The target is the transcriptional regulator CtsR.

Target sequence: MGDVMHNMSDIIEQYLKQLLEEATDDVVEIKRAHIAEKFDCAPSQLNYVIKTRFTNEHGYQIESKRGGGGYIRITKIESNDKSAFLNHLKKLTGKQVSQQDAERIIAGLYDNELITLREKKLIMSAIHRDTLMMEVPYRDYIRANILQNVLAIIQYN

Starting binder: NAEKVAFIRFLIAYFARHKSSMSEGEQRRAAAYVRRQAQKLFGGPEDAGILRMLLREVRRAEQ

Every structure and binding outcome here is a computational prediction, and none has been measured.

The starting design is our first incumbent, the one to beat. Its Leu41, in the second helix, has no steady contact with CtsR. True or false: p.Leu41Asn changes predicted binding very little?

False; predicted binding improves. Asn41 makes no steady contact either, but the binder's Arg36 now rests against the target's Asp3 and forms a salt bridge with it. The benefit may be indirect, since the contacts at position 41 don't explain it. This design becomes the incumbent.

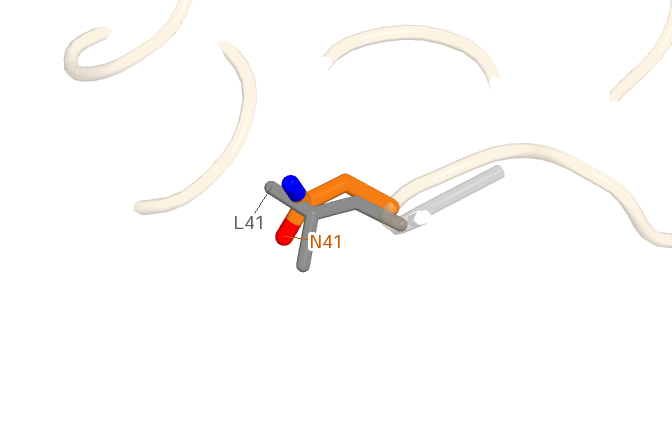
The p.Leu41Asn site, with no target residue near enough to draw; in the close-ups, the old side chain is gray, the new one orange and target residues blue. In every panel, a dashed line is a polar contact in that particular model; some don't hold up in repeat predictions, and the text doesn't count them.

Ala30, also in the binder's second helix, sits against Met5 in the target's N-terminal loop. Would p.Ala30Leu hurt the binder's modelled grip?

No, it is predicted to improve it. Leu30 still meets Met5, and its larger hydrophobic side chain probably covers the methionine better than alanine's methyl group does. The gain comes even though the binder's Arg36 lets go of the target's Asp3. The new incumbent carries both Leu30 and Asn41.

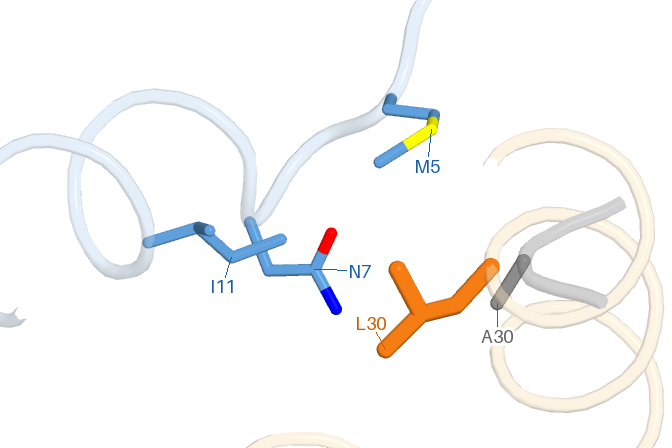
The p.Ala30Leu substitution beside the target's Met5, Asn7 and Ile11.

Next door, the binder's Arg29 only grazes the target loop from Asp3 to His6. Will reversing its charge with p.Arg29Glu let the binder engage CtsR more strongly in the model?

No, about as strongly. Glu29 settles against the target's Met5, without a predicted benefit. Charge seems to matter little at this edge of the interface, and the incumbent stays.

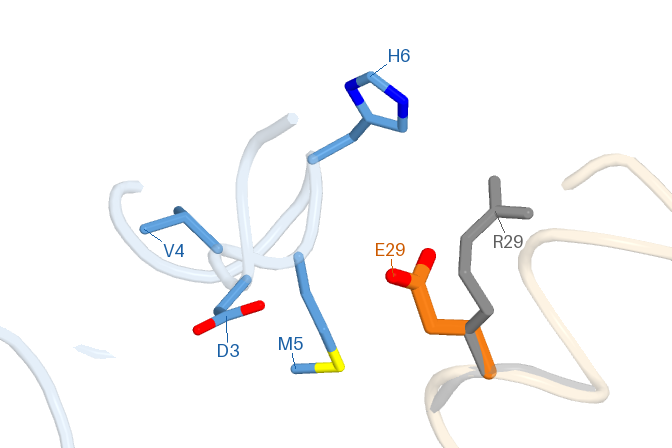
The p.Arg29Glu substitution with the target's Asp3, Val4, Met5 and His6.

In the binder's first helix, Phe10 lies across a target helix, touching Ile11, Gln14, Tyr15 and Gln18. Is the p.Phe10Leu design predicted to be a stronger binder?

No, it is predicted to be much weaker, and Phe10 stays. Of those partners, Leu10 keeps only Tyr15. The binder's Leu11 picks up the target's Ile11, and its Tyr14 hydrogen-bonds to the target's Asn7, while its Tyr33 loses the target's Met5. Leucine is hydrophobic too, but probably lacks the breadth to span this patch as a flat ring does.

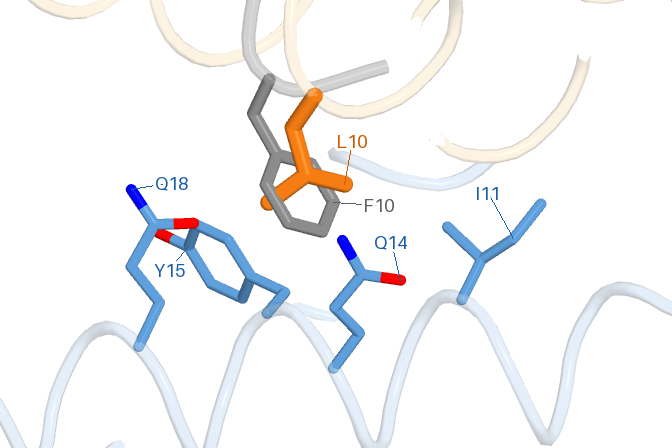
The p.Phe10Leu substitution facing the target's Ile11, Gln14, Tyr15 and Gln18.

Another substitution, p.Phe10Tyr, adds a hydroxyl to the ring that covers the same patch of CtsR. Is this design worse at binding than the incumbent, by prediction?

No, it comes out equivalent. Tyr10 lies against the target's Gln14, Tyr15 and Gln18, and hydrogen-bonds to the backbone of its Ile11 and Tyr15. The ring likely does most of the work, with the new bonds perhaps only repaying the cost of taking a hydroxyl out of water. The incumbent keeps Phe10.

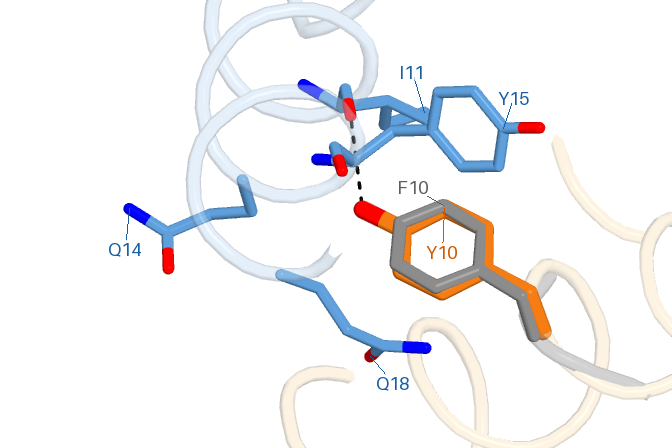
The p.Phe10Tyr substitution against the target's Ile11, Gln14, Tyr15 and Gln18.

Tyr33, in the binder's second helix, presses on the target's Met5 and Met8 and hydrogen-bonds to the backbone of its Phe39. Is predicted binding lost with p.Tyr33Asn?

Yes, predicted binding declines sharply, so Tyr33 stays. Asn33 holds no steady contact with the target. Asparagine can form hydrogen bonds, but it is probably too short to reach that backbone, and it offers the methionines little nonpolar surface.

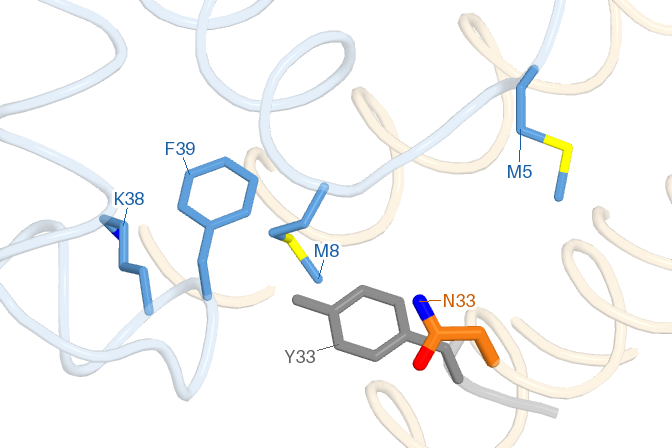
The p.Tyr33Asn substitution near the target's Met5, Met8, Lys38 and Phe39.

A turn further along, the binder's Gln37 brushes the target's Lys38, Phe39 and Asp40. True or false: p.Gln37Lys changes predicted binding very little?

True. Lys37 forms a salt bridge with the target's Asp40 and a hydrogen bond to the backbone of its Lys38, but the binder's Lys40 loses its hydrogen bond to the backbone of the target's Glu37. The exchange may simply cancel out, and salt bridges exposed to water are often worth little. The incumbent stands.

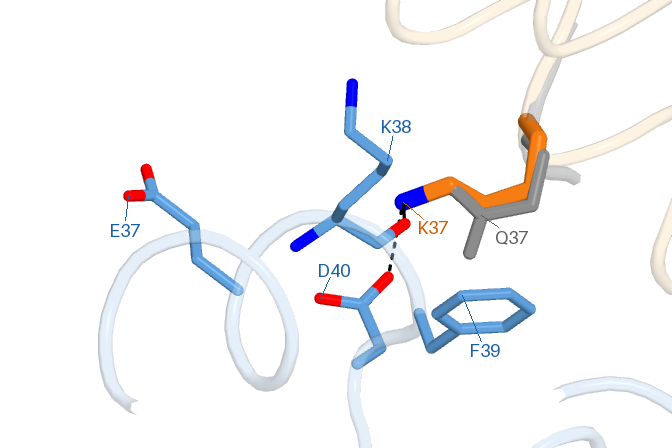
The p.Gln37Lys substitution alongside the target's Glu37, Lys38, Phe39 and Asp40.

Back in the first helix, the binder's Leu11 makes only glancing contact with the target's Ile11 and Phe39. Would p.Leu11Tyr hurt the modelled grip?

Yes, it is expected to weaken binding greatly, and Leu11 is retained. The model finds no convincing placement for this binder, so there are no new contacts to trust. One possibility is that the site suits a compact hydrophobic residue and cannot take a long ring with a polar tip.

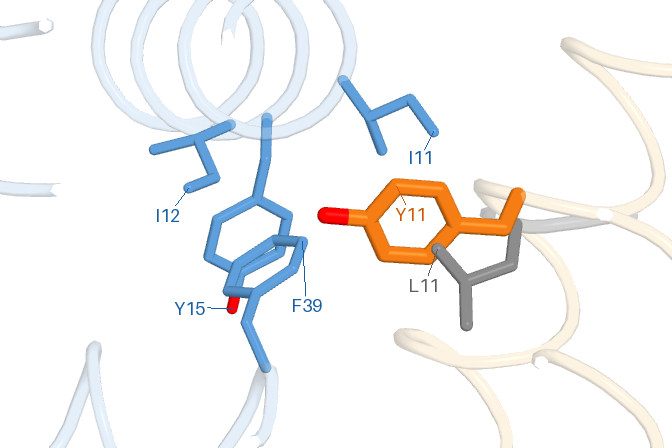
The p.Leu11Tyr variant overlaid on the incumbent's pose, with the target's Ile11, Ile12, Tyr15 and Phe39.

The binder's Phe15, in the same helix, has no lasting contact with CtsR. Will p.Phe15Tyr let the binder engage the target more strongly in the model?

No, about as strongly. The tyrosine finds no steady partner on the target either. A conservative change away from the interface apparently goes unnoticed, and the incumbent is unchanged.

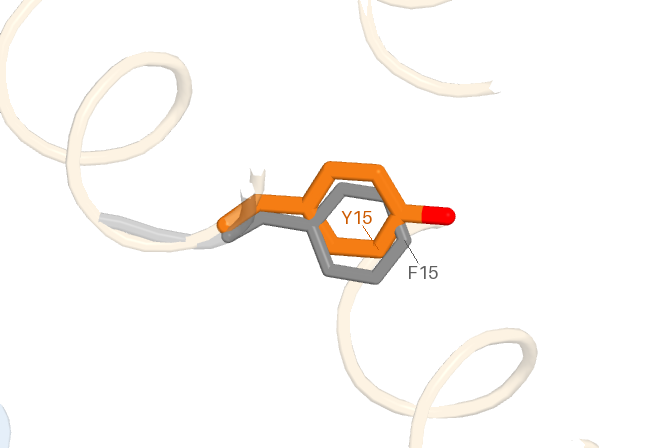
The p.Phe15Tyr site, where no target residue is close enough to draw.

In the incumbent, Arg36 of the second helix just skims the target's Met1. Is the p.Arg36His design a stronger binder in the predictions?

No, it is predicted to bind about as well. His36 leans on the target's Met1 and hydrogen-bonds to its Asp40, while the binder's Gln37 gains a hydrogen bond to the backbone of the target's Lys38. Met1 and Asp40 lie in loops, whose mobility may limit what such contacts are worth. Arg36 stays.

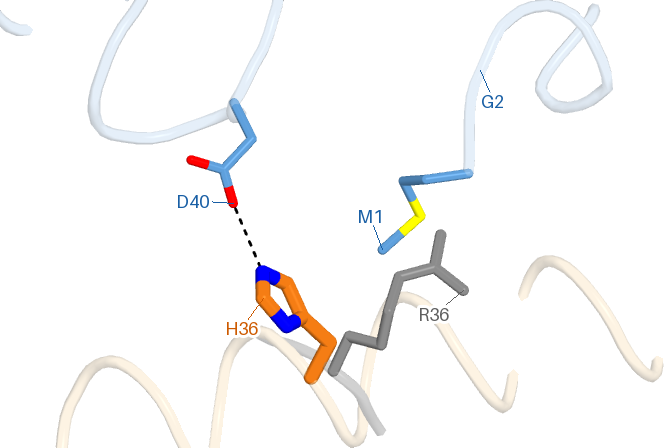
The p.Arg36His substitution with the target's Met1, Gly2 and Asp40.

Tyr14, a helical turn from Phe10 on the binder, rests on the target's Ile11 and Gln14. Is the p.Tyr14Asp design predicted to bind worse than the incumbent?

Yes, far worse, and no reliable bound arrangement emerges. Aspartate removes the ring that covers the target's Ile11 and would put a negative charge near its Asp10. Either could contribute, though without a trustworthy structure both are inferences. The incumbent keeps Tyr14.

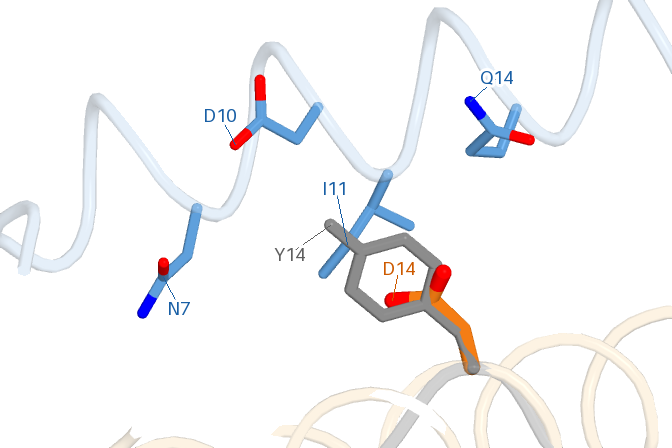
The p.Tyr14Asp substitution near the target's Asn7, Asp10, Ile11 and Gln14.

With p.Tyr14Leu, the ring over the target's Ile11 and Gln14 gives way to a branched hydrophobic side chain. Is binding lost in the model?

Yes, predicted binding declines steeply. Leu14 touches both of those residues and the target's Met5 too, but the binder shifts position. Its His18 and Met22 move onto Met5, its Tyr33 comes off that residue, and its Glu26 hydrogen-bonds to the target's His6. Since an uncharged replacement also fares badly, tyrosine's size and flat shape probably help seat the binder. The incumbent holds.

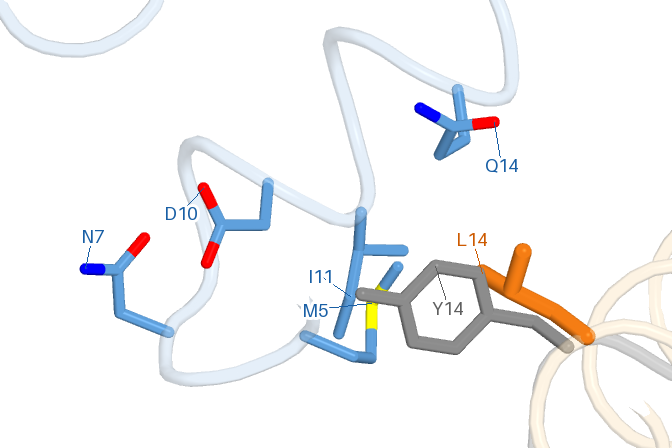
The p.Tyr14Leu substitution among the target's Met5, Asn7, Asp10, Ile11 and Gln14.

Return to the binder's Leu11 and its faint contact with the target's Ile11 and Phe39. True or false: p.Leu11Lys changes predicted binding very little?

False; predicted binding deteriorates badly, and the model cannot place the binder with confidence. Lysine would bring a charge next to hydrophobic residues and, in the target's Lys38, another positive charge. Together with the tyrosine result, this suggests a snug, nonpolar site, where leucine may also support the binder's own fold. Leu11 stays.

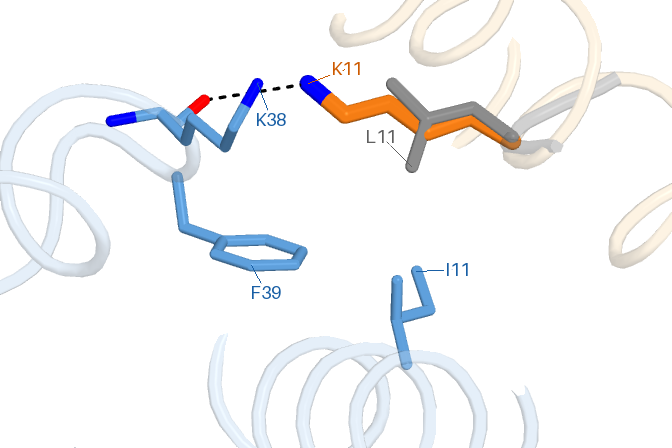
The p.Leu11Lys substitution near the target's Ile11, Lys38 and Phe39.

The incumbent's Leu30 nestles against the target's Met5. Would p.Leu30Arg hurt the binder's predicted grip?

Yes, it would weaken it greatly in the model. Arg30 lies against the target's Asn7 and hydrogen-bonds to it, but no longer holds Met5, and the binder's Tyr33 loses Met5 as well. With leucine ahead of both alanine and arginine, the likely need here is nonpolar cover for the methionine. Leu30 remains.

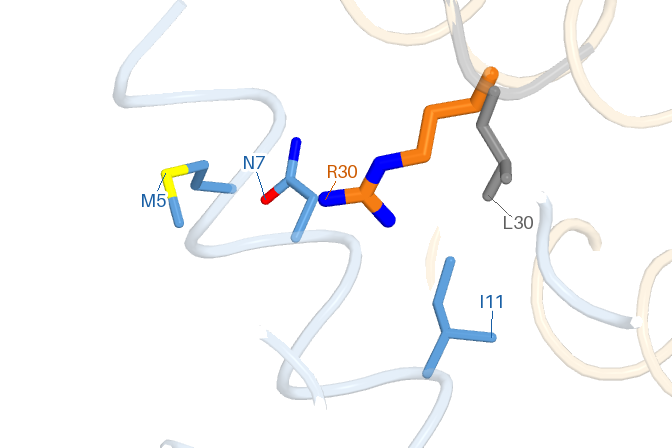
The p.Leu30Arg substitution beside the target's Met5, Asn7 and Ile11.

The binder's Phe10 still spans the target's Ile11, Gln14, Tyr15 and Gln18. Will p.Phe10Ile give stronger predicted engagement?

No, much weaker. Ile10 keeps the glutamines but loses Ile11 and Tyr15, the hydrophobic part of the patch. The binder's Tyr14 leaves the target's Gln14 for its Asn7 and Asp10, hydrogen-bonding to the latter. Leucine and isoleucine both fall short where tyrosine holds level, which points to a need for an aromatic ring. Phe10 stays.

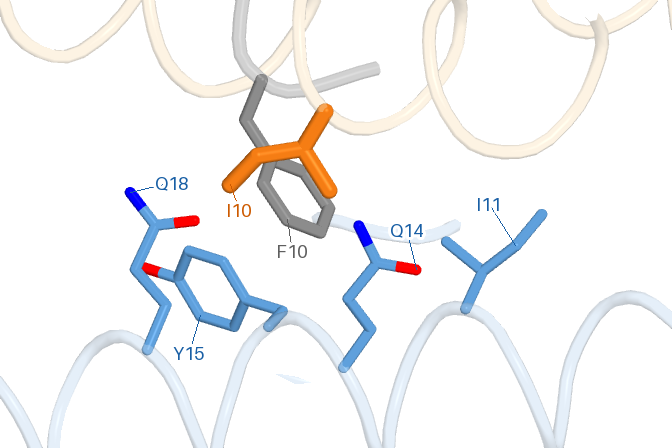
The p.Phe10Ile substitution facing the target's Ile11, Gln14, Tyr15 and Gln18.

At the binder's Arg36, which scarcely reaches the target's Met1, p.Arg36Lys keeps the positive charge on a shorter side chain. Is this design expected to be a stronger binder?

No, it is expected to bind about as well. Lys36 forms a salt bridge with the target's Asp40, but as with His36 and Lys37, reaching that aspartate brings no net predicted gain. This looks like a tolerant position on the rim, and the incumbent stands.

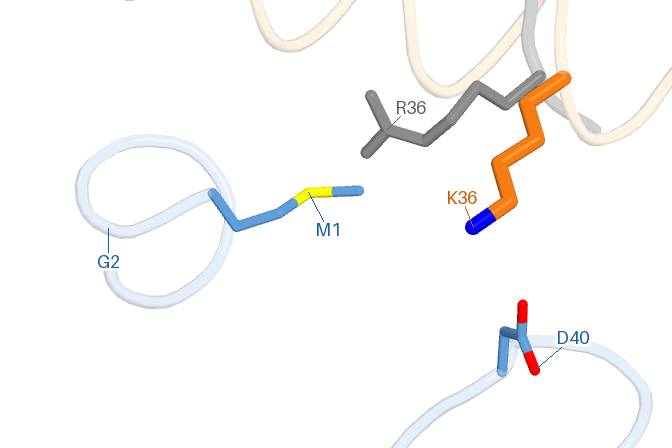
The p.Arg36Lys substitution with the target's Met1, Gly2 and Asp40.

The binder's Tyr33 links the target's Met5 and Met8 to the backbone of its Phe39. Is the p.Tyr33Gln design worse at binding than the incumbent, as modelled?

Yes, it is predicted to be far worse. Gln33 only brushes Met8, and the binder shifts on the target. Glutamine's extra length over asparagine is no remedy, suggesting that the site needs tyrosine's ring, its reach to the backbone, or both. Tyr33 is kept.

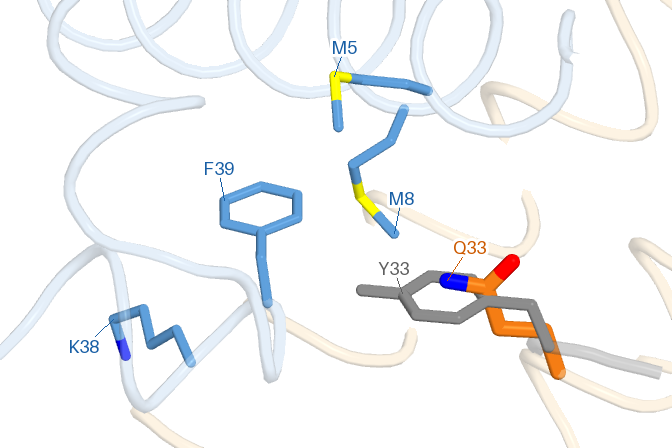
The p.Tyr33Gln substitution near the target's Met5, Met8, Lys38 and Phe39.

The best design overall carries p.Ala30Leu and p.Leu41Asn. It is predicted to bind far better than the starting design, and its interface is modelled with confidence.

Final binder: NAEKVAFIRFLIAYFARHKSSMSEGEQRRLAAYVRRQAQKNFGGPEDAGILRMLLREVRRAEQ

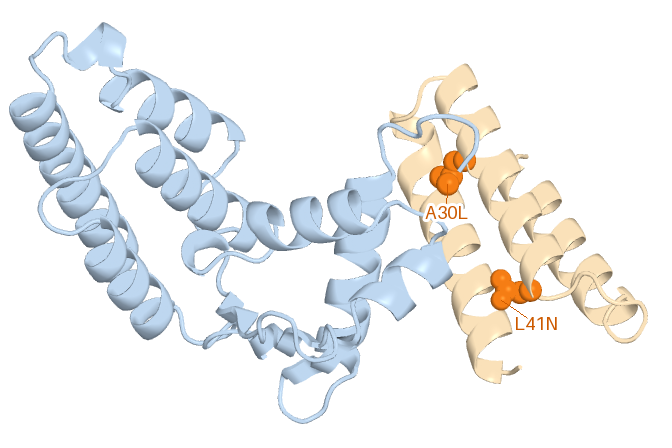
The whole final complex, with the target pale blue, the binder pale orange and the side chains that differ from the start as orange spheres.

What does CtsR want from a binder? The predictions favor broad rings against the target helix that bears Ile11, Gln14 and Tyr15: phenylalanine or tyrosine at binder position 10, and tyrosine at 14. They favor leucine at 30 and tyrosine at 33 to cover the target's Met5, with Tyr33 also reaching its Met8 and the backbone of its Phe39. Leucine is preferred at binder position 11, despite its light contact, and asparagine over leucine at 41, for reasons that remain unclear.

The interface also includes the binder's Phe7 against the target's Tyr15, Lys38 and Phe39, its Glu3 in a salt bridge with the target's Lys38, and its Lys40 bonded to the backbone of the target's Glu37. These binder positions are untested, so their preferences are unknown.

The predictions argue against aliphatic replacements for the rings at binder positions 10 and 14, aspartate at 14, amides at 33, positive charge at 11 or 30, and tyrosine at 11. Positions 15, 29, 36 and 37 tolerate the changes tried, but new polar contacts around the target's Asp40 add no predicted strength. Above all, the models favor keeping the target's hydrophobic side chains well covered.